Mutating a nanobody against a PqqD family protein

The target was a PqqD family protein of the HPr-rel-A system from Nitrosomonadaceae.

Target sequence: MFWRSTDFTSLLIEEWEEEFIVFQPTSGKTHFLNKLGMQLLLELDKYHQSAYSEDQICQCLLDRFQLQSAPHFLEQVKKTLRRFEELGLVEQVKRDPVSAR

Starting nanobody, numbered sequentially: QWQLVESGGGLVQAGGSLRLSCTASGFTVSFHMMGWYRQTAGNEREWVALIFPGGRTVYADSVKGRFTISRDNAKNTVYLQMNSLKPEDTAVYYCAAVVSGGSLDEGSDYWGQGTPVTVSS

Structure prediction before any mutation:
Amino acid sequence: MFWRSTDFTSLLIEEWEEEFIVFQPTSGKTHFLNKLGMQLLLELDKYHQSAYSEDQICQCLLDRFQLQSAPHFLEQVKKTLRRFEELGLVEQVKRDPVSAR
Amino acid sequence: QWQLVESGGGLVQAGGSLRLSCTASGFTVSFHMMGWYRQTAGNEREWVALIFPGGRTVYADSVKGRFTISRDNAKNTVYLQMNSLKPEDTAVYYCAAVVSGGSLDEGSDYWGQGTPVTVSS
């Protein structure tokens, strides 16, 4: 399963009271993210909309937060991605899965 | 109880100006993302201008350079100064507050009653 942000460069972001307020002009909607969610979007946008596997995203976040791998963290990342898809912040993409098979 | 009350709408000639006001009660406007939206008959409400809690402003392309959103925290009021009005600006204008429903969520909108603006050619 591969993921990328939908229109990150158009998002308008302000940190306020330990949340991130994210306005998406294309939908006209405002979203509220925690630190993990915000960093997840930043990692997805890092290489100009390259697609990432869930494992790649998880490893980037573990490295960024200096955390040890744990099964519940991968599940948290998966839940965050599914929620972001529902909100229109990320999309699943089809990618050549040769190395993932 | 949270309430938003818009005022200042009316009939104006093209090229004219209007200032809309939105006074809040039950909450502090500077703690929330506030905004102006507009709706024409048969269409969805569309965002026009927004102001973040930190004071950053955002405008729809159709109004940039003509409209200015601002707030007066002492009066708990948000304004929309509309200059160089065009007939296509004719709409019902709504004030909104966006409230966090918790992390990783869309905010909930609180709306005023709307104030009609008609721009005649």

All structures and binding outcomes described here were computed, not measured.

When L50->W and G54->S were introduced into CDR2 of the starting nanobody, the initial template, predicted binding declined. L50 had rested against target F23, and the G54 backbone had hydrogen-bonded to target E14. The candidate had no reliable pose, but tryptophan may have crowded the interface, or serine may have restricted a backbone shape open to glycine.

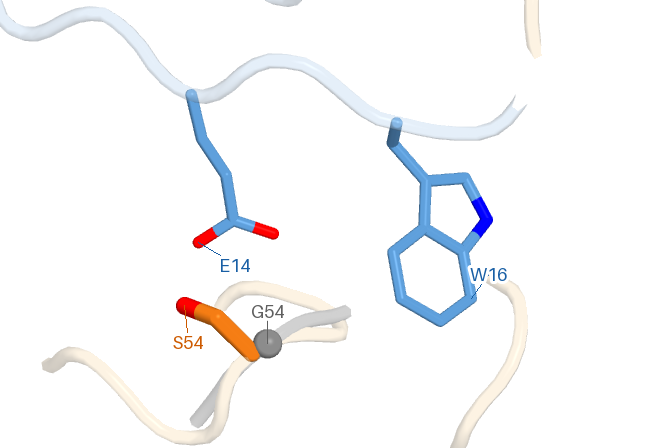
G54->S overlaid on the template pose near target E14 and W16, with the old residue gray, the new one orange and target residues blue. Dashes in these pictures mark polar contacts in a single prediction; the description keeps to bonds found in a majority of the models.

With V98->M and S100->F in CDR3, the candidate likely ranked below the template as a binder. V98 had contacted target T30 and F32, while S100 had touched the same F32 and hydrogen-bonded to target E19. The new contacts were uncertain, but both mutations added bulk, and phenylalanine lacked the hydroxyl of serine.

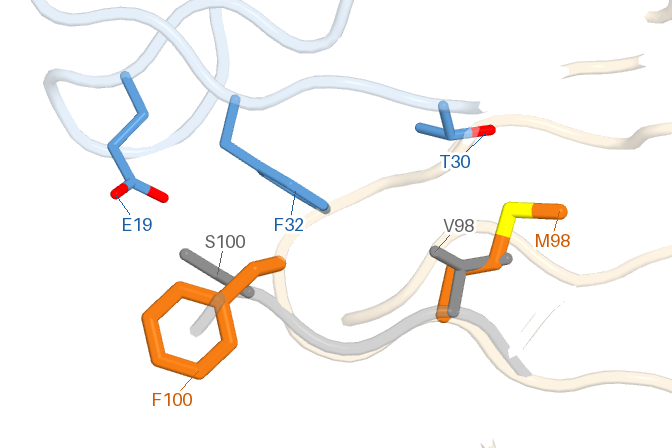
V98->M and S100->F overlaid on the template pose near target E19, T30 and F32.

Predicted affinity for the V98->A candidate went up. Alanine still reached target T30 and F32. Elsewhere, binder Y37 gained a hydrogen bond to the backbone of target G28 and binder D105 met target L87, although binder L104 and E106 lost some contacts. The smaller side chain perhaps let the nanobody settle differently. This candidate became the template.

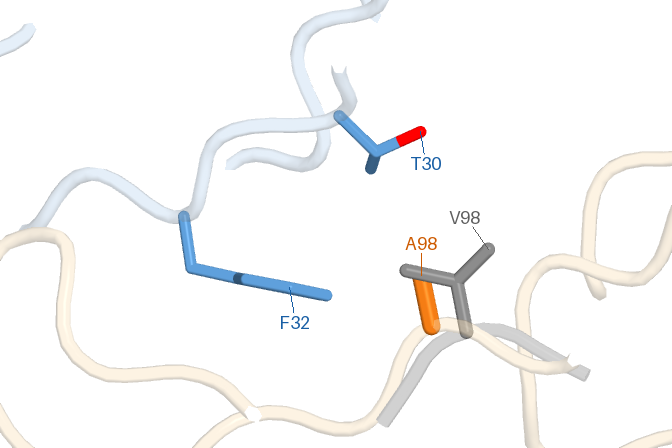
V98->A beside target T30 and F32.

When P53->W and R56->Y were introduced into CDR2, modelled binding declined sharply. P53 had nestled against target W16 and I21, and R56 against target L12. No dependable pose emerged, possibly because the aromatic rings did not fit or the loop needed proline's rigidity.

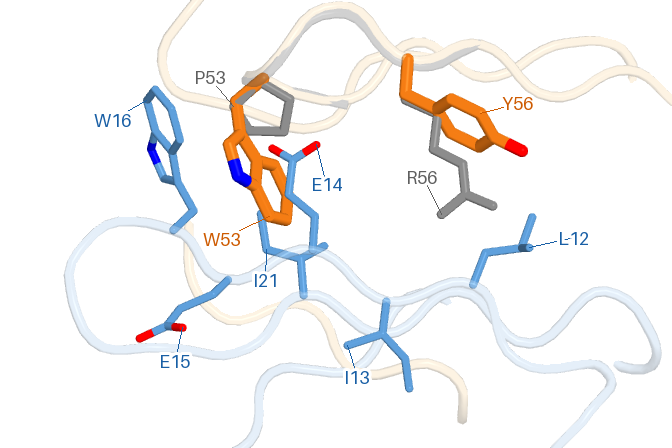
P53->W and R56->Y overlaid on the template pose near target L12, E14, W16 and I21.

With P53->L and D105->V, the candidate was predicted to rank far below the template. In CDR3, D105 had formed a salt bridge with target R83 and a backbone hydrogen bond with target F32. Valine could not supply the charge, but with the proline also gone and the pose uncertain, either mutation could have been responsible.

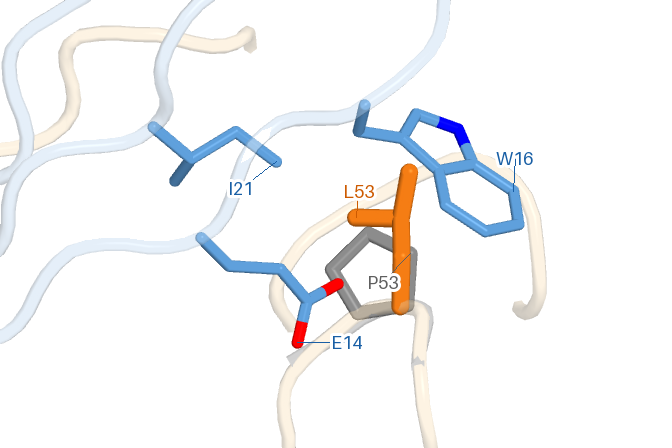
P53->L overlaid on the template pose near target E14, W16 and I21.

Predicted affinity for the candidate carrying M33->V and R56->V went down. M33 in CDR1 had lain against target F23 and T30, and R56 against target L12. The new contacts were unresolved, although short, branched valines plausibly failed to reach as far.

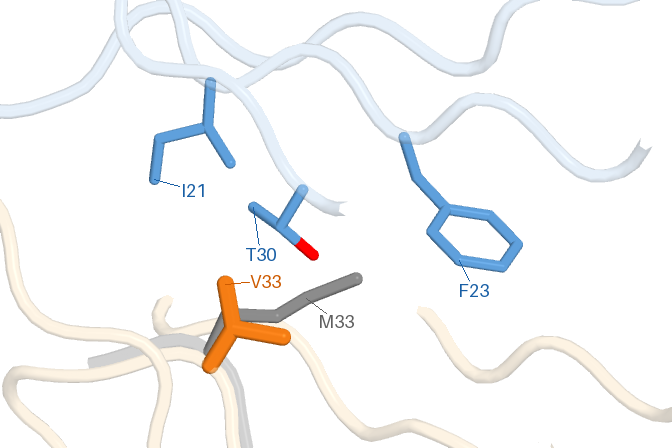
M33->V beside target I21, F23 and T30.

When S100->I and D105->E were introduced, computed binding fell steeply, and the candidate could not be placed reliably. Isoleucine could not reproduce serine's hydrogen bond to target E19. Glutamate kept the charge that had paired with target R83, though its extra length may have spoiled the geometry.

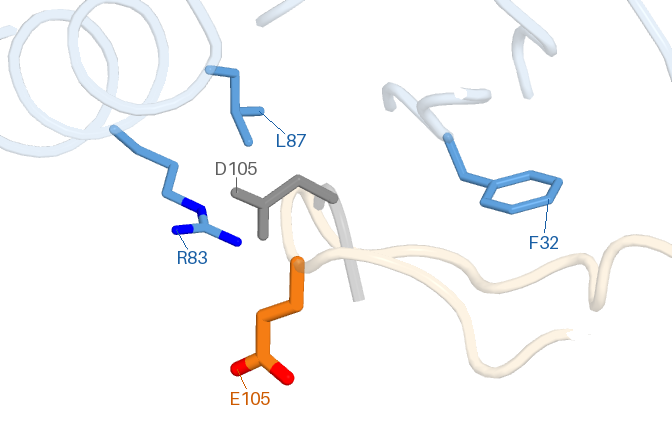
D105->E beside target F32, R83 and L87.

With F52->D and S100->A, the expected binding ranked far below the template's. F52 in CDR2 had covered target L12, E14 and I21. No trustworthy pose resulted, but aspartate would have traded that packing for a negative charge near the target glutamate, while alanine removed the hydroxyl facing target E19.

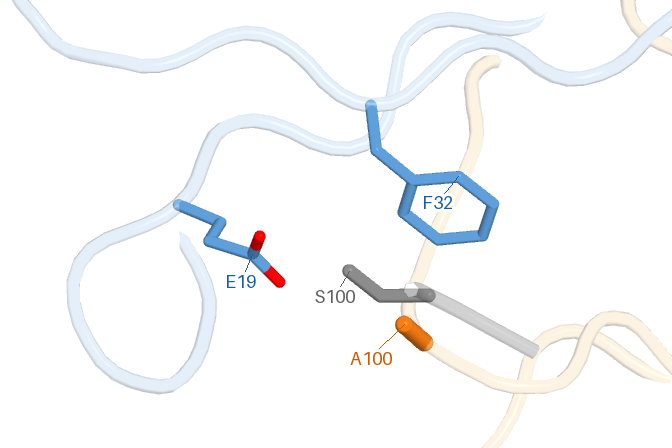
S100->A overlaid on the template pose near target E19 and F32.

Predicted affinity for the candidate with F31->D and D105->Y went up. Position 105 gave up its salt bridge to target R83 and backbone bond to target F32. Instead, tyrosine lodged among target L33, N34, G37, T80, R83 and F84, hydrogen-bonding to N34 and the G37 backbone. In CDR1, position 31 lost a backbone hydrogen bond to target W16 and brought a like charge near target E17. Tyrosine therefore seemed the likelier source of the gain, although it was not tested alone. Both mutations joined V98->A in the template.

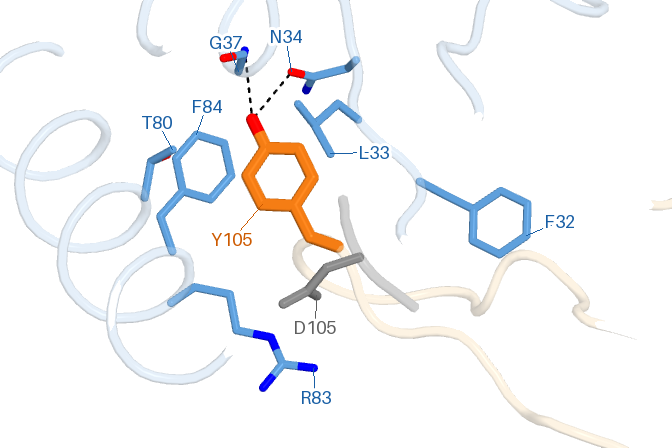
D105->Y among target F32, L33, N34, G37, T80, R83 and F84.

When G54->L and V99->H were introduced into this template, predicted binding declined greatly, with no well-defined pose. V99 in CDR3 had only grazed target F32, whereas the G54 backbone had bonded to target E14. Distortion at the glycine was plausible, but histidine could not be ruled out as the cause.

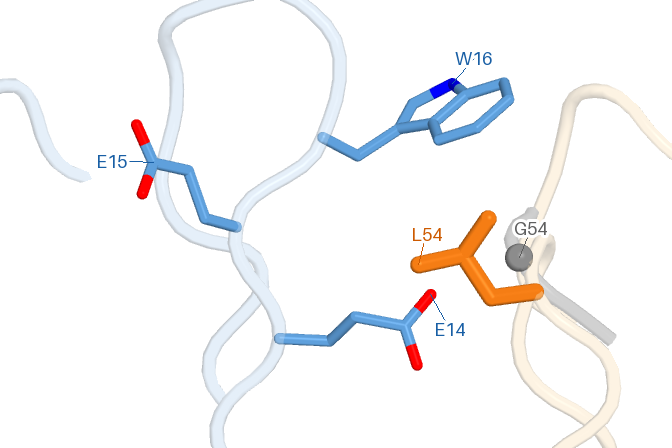
G54->L beside target E14, E15 and W16.

With V58->L and S100->L, the candidate ranked far below the template in modelled binding. V58 in CDR2 had leaned on target L12, and S100 had bonded to target E19. Neither leucine could be located with confidence, but the loss fitted a need for a small, polar residue at position 100.

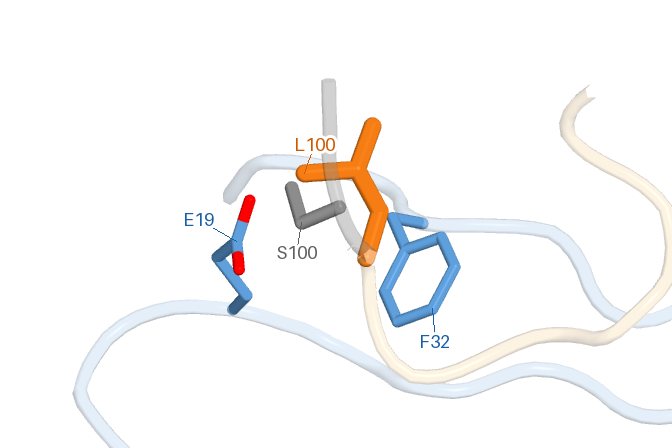
S100->L overlaid on the template pose near target E19 and F32.

Predicted affinity for S100->F alone went down sharply, and this time no second mutation shared the blame. Without a reliable pose, the reason remained an inference: the ring could not hydrogen-bond to target E19 as serine had, and was probably too large for the space beside target F32.

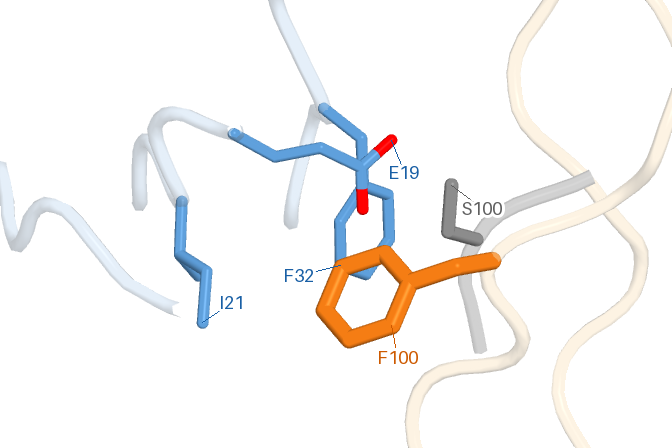
S100->F overlaid on the template pose near target E19, I21 and F32.

When P53->F and S100->V were introduced, computed binding dropped heavily. The pair removed both the proline lying against target W16 and I21 and the hydroxyl serving target E19. The resulting model was too uncertain to separate their effects.

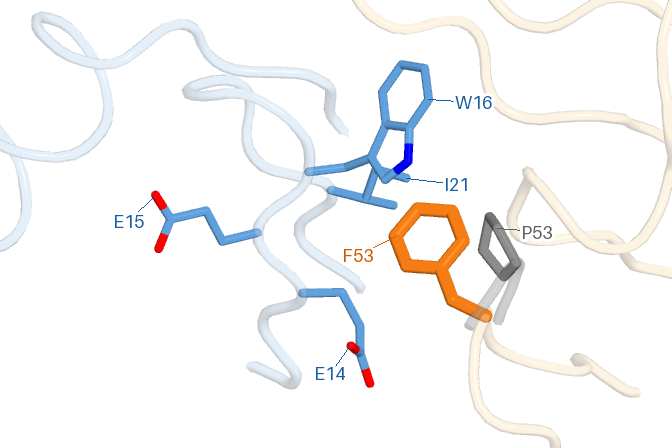
P53->F beside target E14, E15, W16 and I21.

With S100->E and G107->A in CDR3, the candidate was expected to bind far less well than the template. Its pose was unsettled, but glutamate would have replaced a hydrogen bond to target E19 with charge repulsion. G107 had merely brushed target F32, though its flexibility may have mattered to the loop.

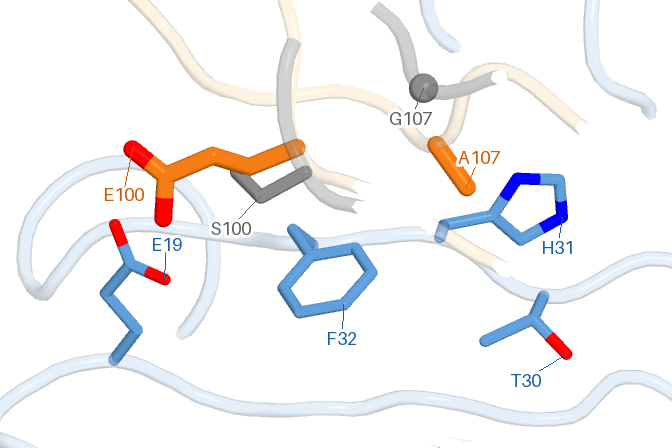
S100->E and G107->A beside target E19, T30, H31 and F32.

Predicted affinity for the candidate with P53->K and R56->S went far down, and no convincing pose emerged. Flexible, charged lysine was presumably a poor substitute for proline against target W16 and I21, while serine offered target L12 less surface than arginine had.

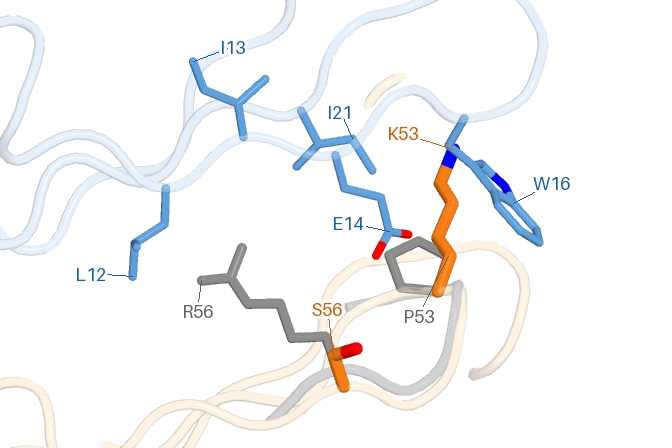
P53->K and R56->S overlaid on the template pose near target L12, E14, W16 and I21.

When D31->S and R56->Q were introduced, predicted binding improved. Serine removed the negative charge near target E17 and lightly touched target W16. Glutamine only skimmed target L12, I13 and E14, where arginine had packed against L12. With so little new contact, relief of repulsion seemed the best explanation, though neither mutation was isolated. Both entered the template.

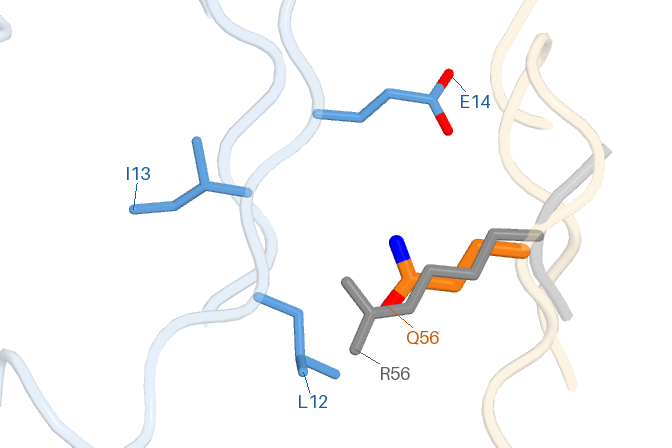
R56->Q beside target L12, I13 and E14.

With L104->Q in CDR3, the candidate was predicted to rank above the template as a binder. L104 had lost its packing against target L33 and F84 when Y105 arrived, and by now had no stable contact. Q104 made a backbone hydrogen bond to target R83. That bond did not itself require glutamine, so a polar side chain may simply have suited the loop better. The mutation was kept.

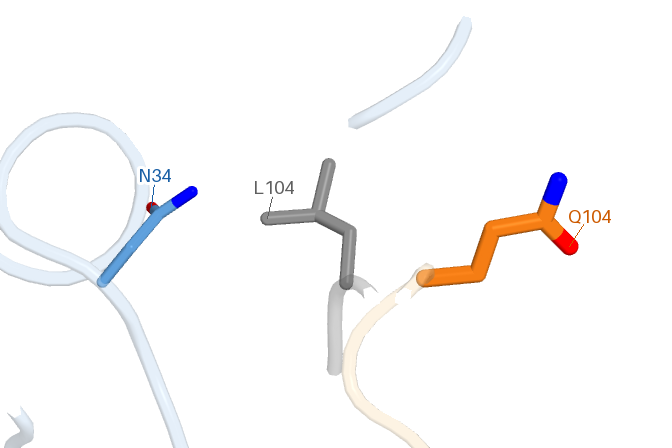
L104->Q beside target N34.

This candidate was the best overall, with a confidently modelled interface and far better predicted binding than the starting nanobody. Its net mutations were F31->S, R56->Q, V98->A, L104->Q and D105->Y.

Final sequence: QWQLVESGGGLVQAGGSLRLSCTASGFTVSSHMMGWYRQTAGNEREWVALIFPGGQTVYADSVKGRFTISRDNAKNTVYLQMNSLKPEDTAVYYCAAAVSGGSQYEGSDYWGQGTPVTVSS

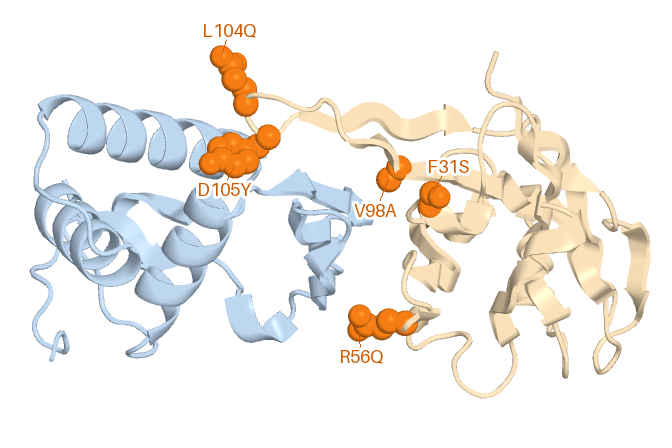
The final complex, with the target pale blue, the binder pale orange and side chains that differ from the start as orange spheres.

The predictions favored a binder that covered the target's strands with nonpolar side chains. Binder M33, W47, L50 and V58 gathered around target F23, while binder F52 and P53 together covered target L12, W16 and I21. Small residues suited three sites: binder G54, with its backbone bond to target E14; binder A98, against target T30 and F32; and binder S100, with its hydroxyl toward target E19. Beside the target helix bearing T80, R83 and F84, the favored binder placed a tyrosine at 105, able both to pack and to hydrogen-bond, next to a polar glutamine at 104.

The predictions argued against bulk at binder position 100, most directly phenylalanine. Less certainly, because the mutations came in pairs, they also argued against other replacements of binder S100, against giving up binder P53 or G54, and against placing negative charge near target E14, E17 or E19.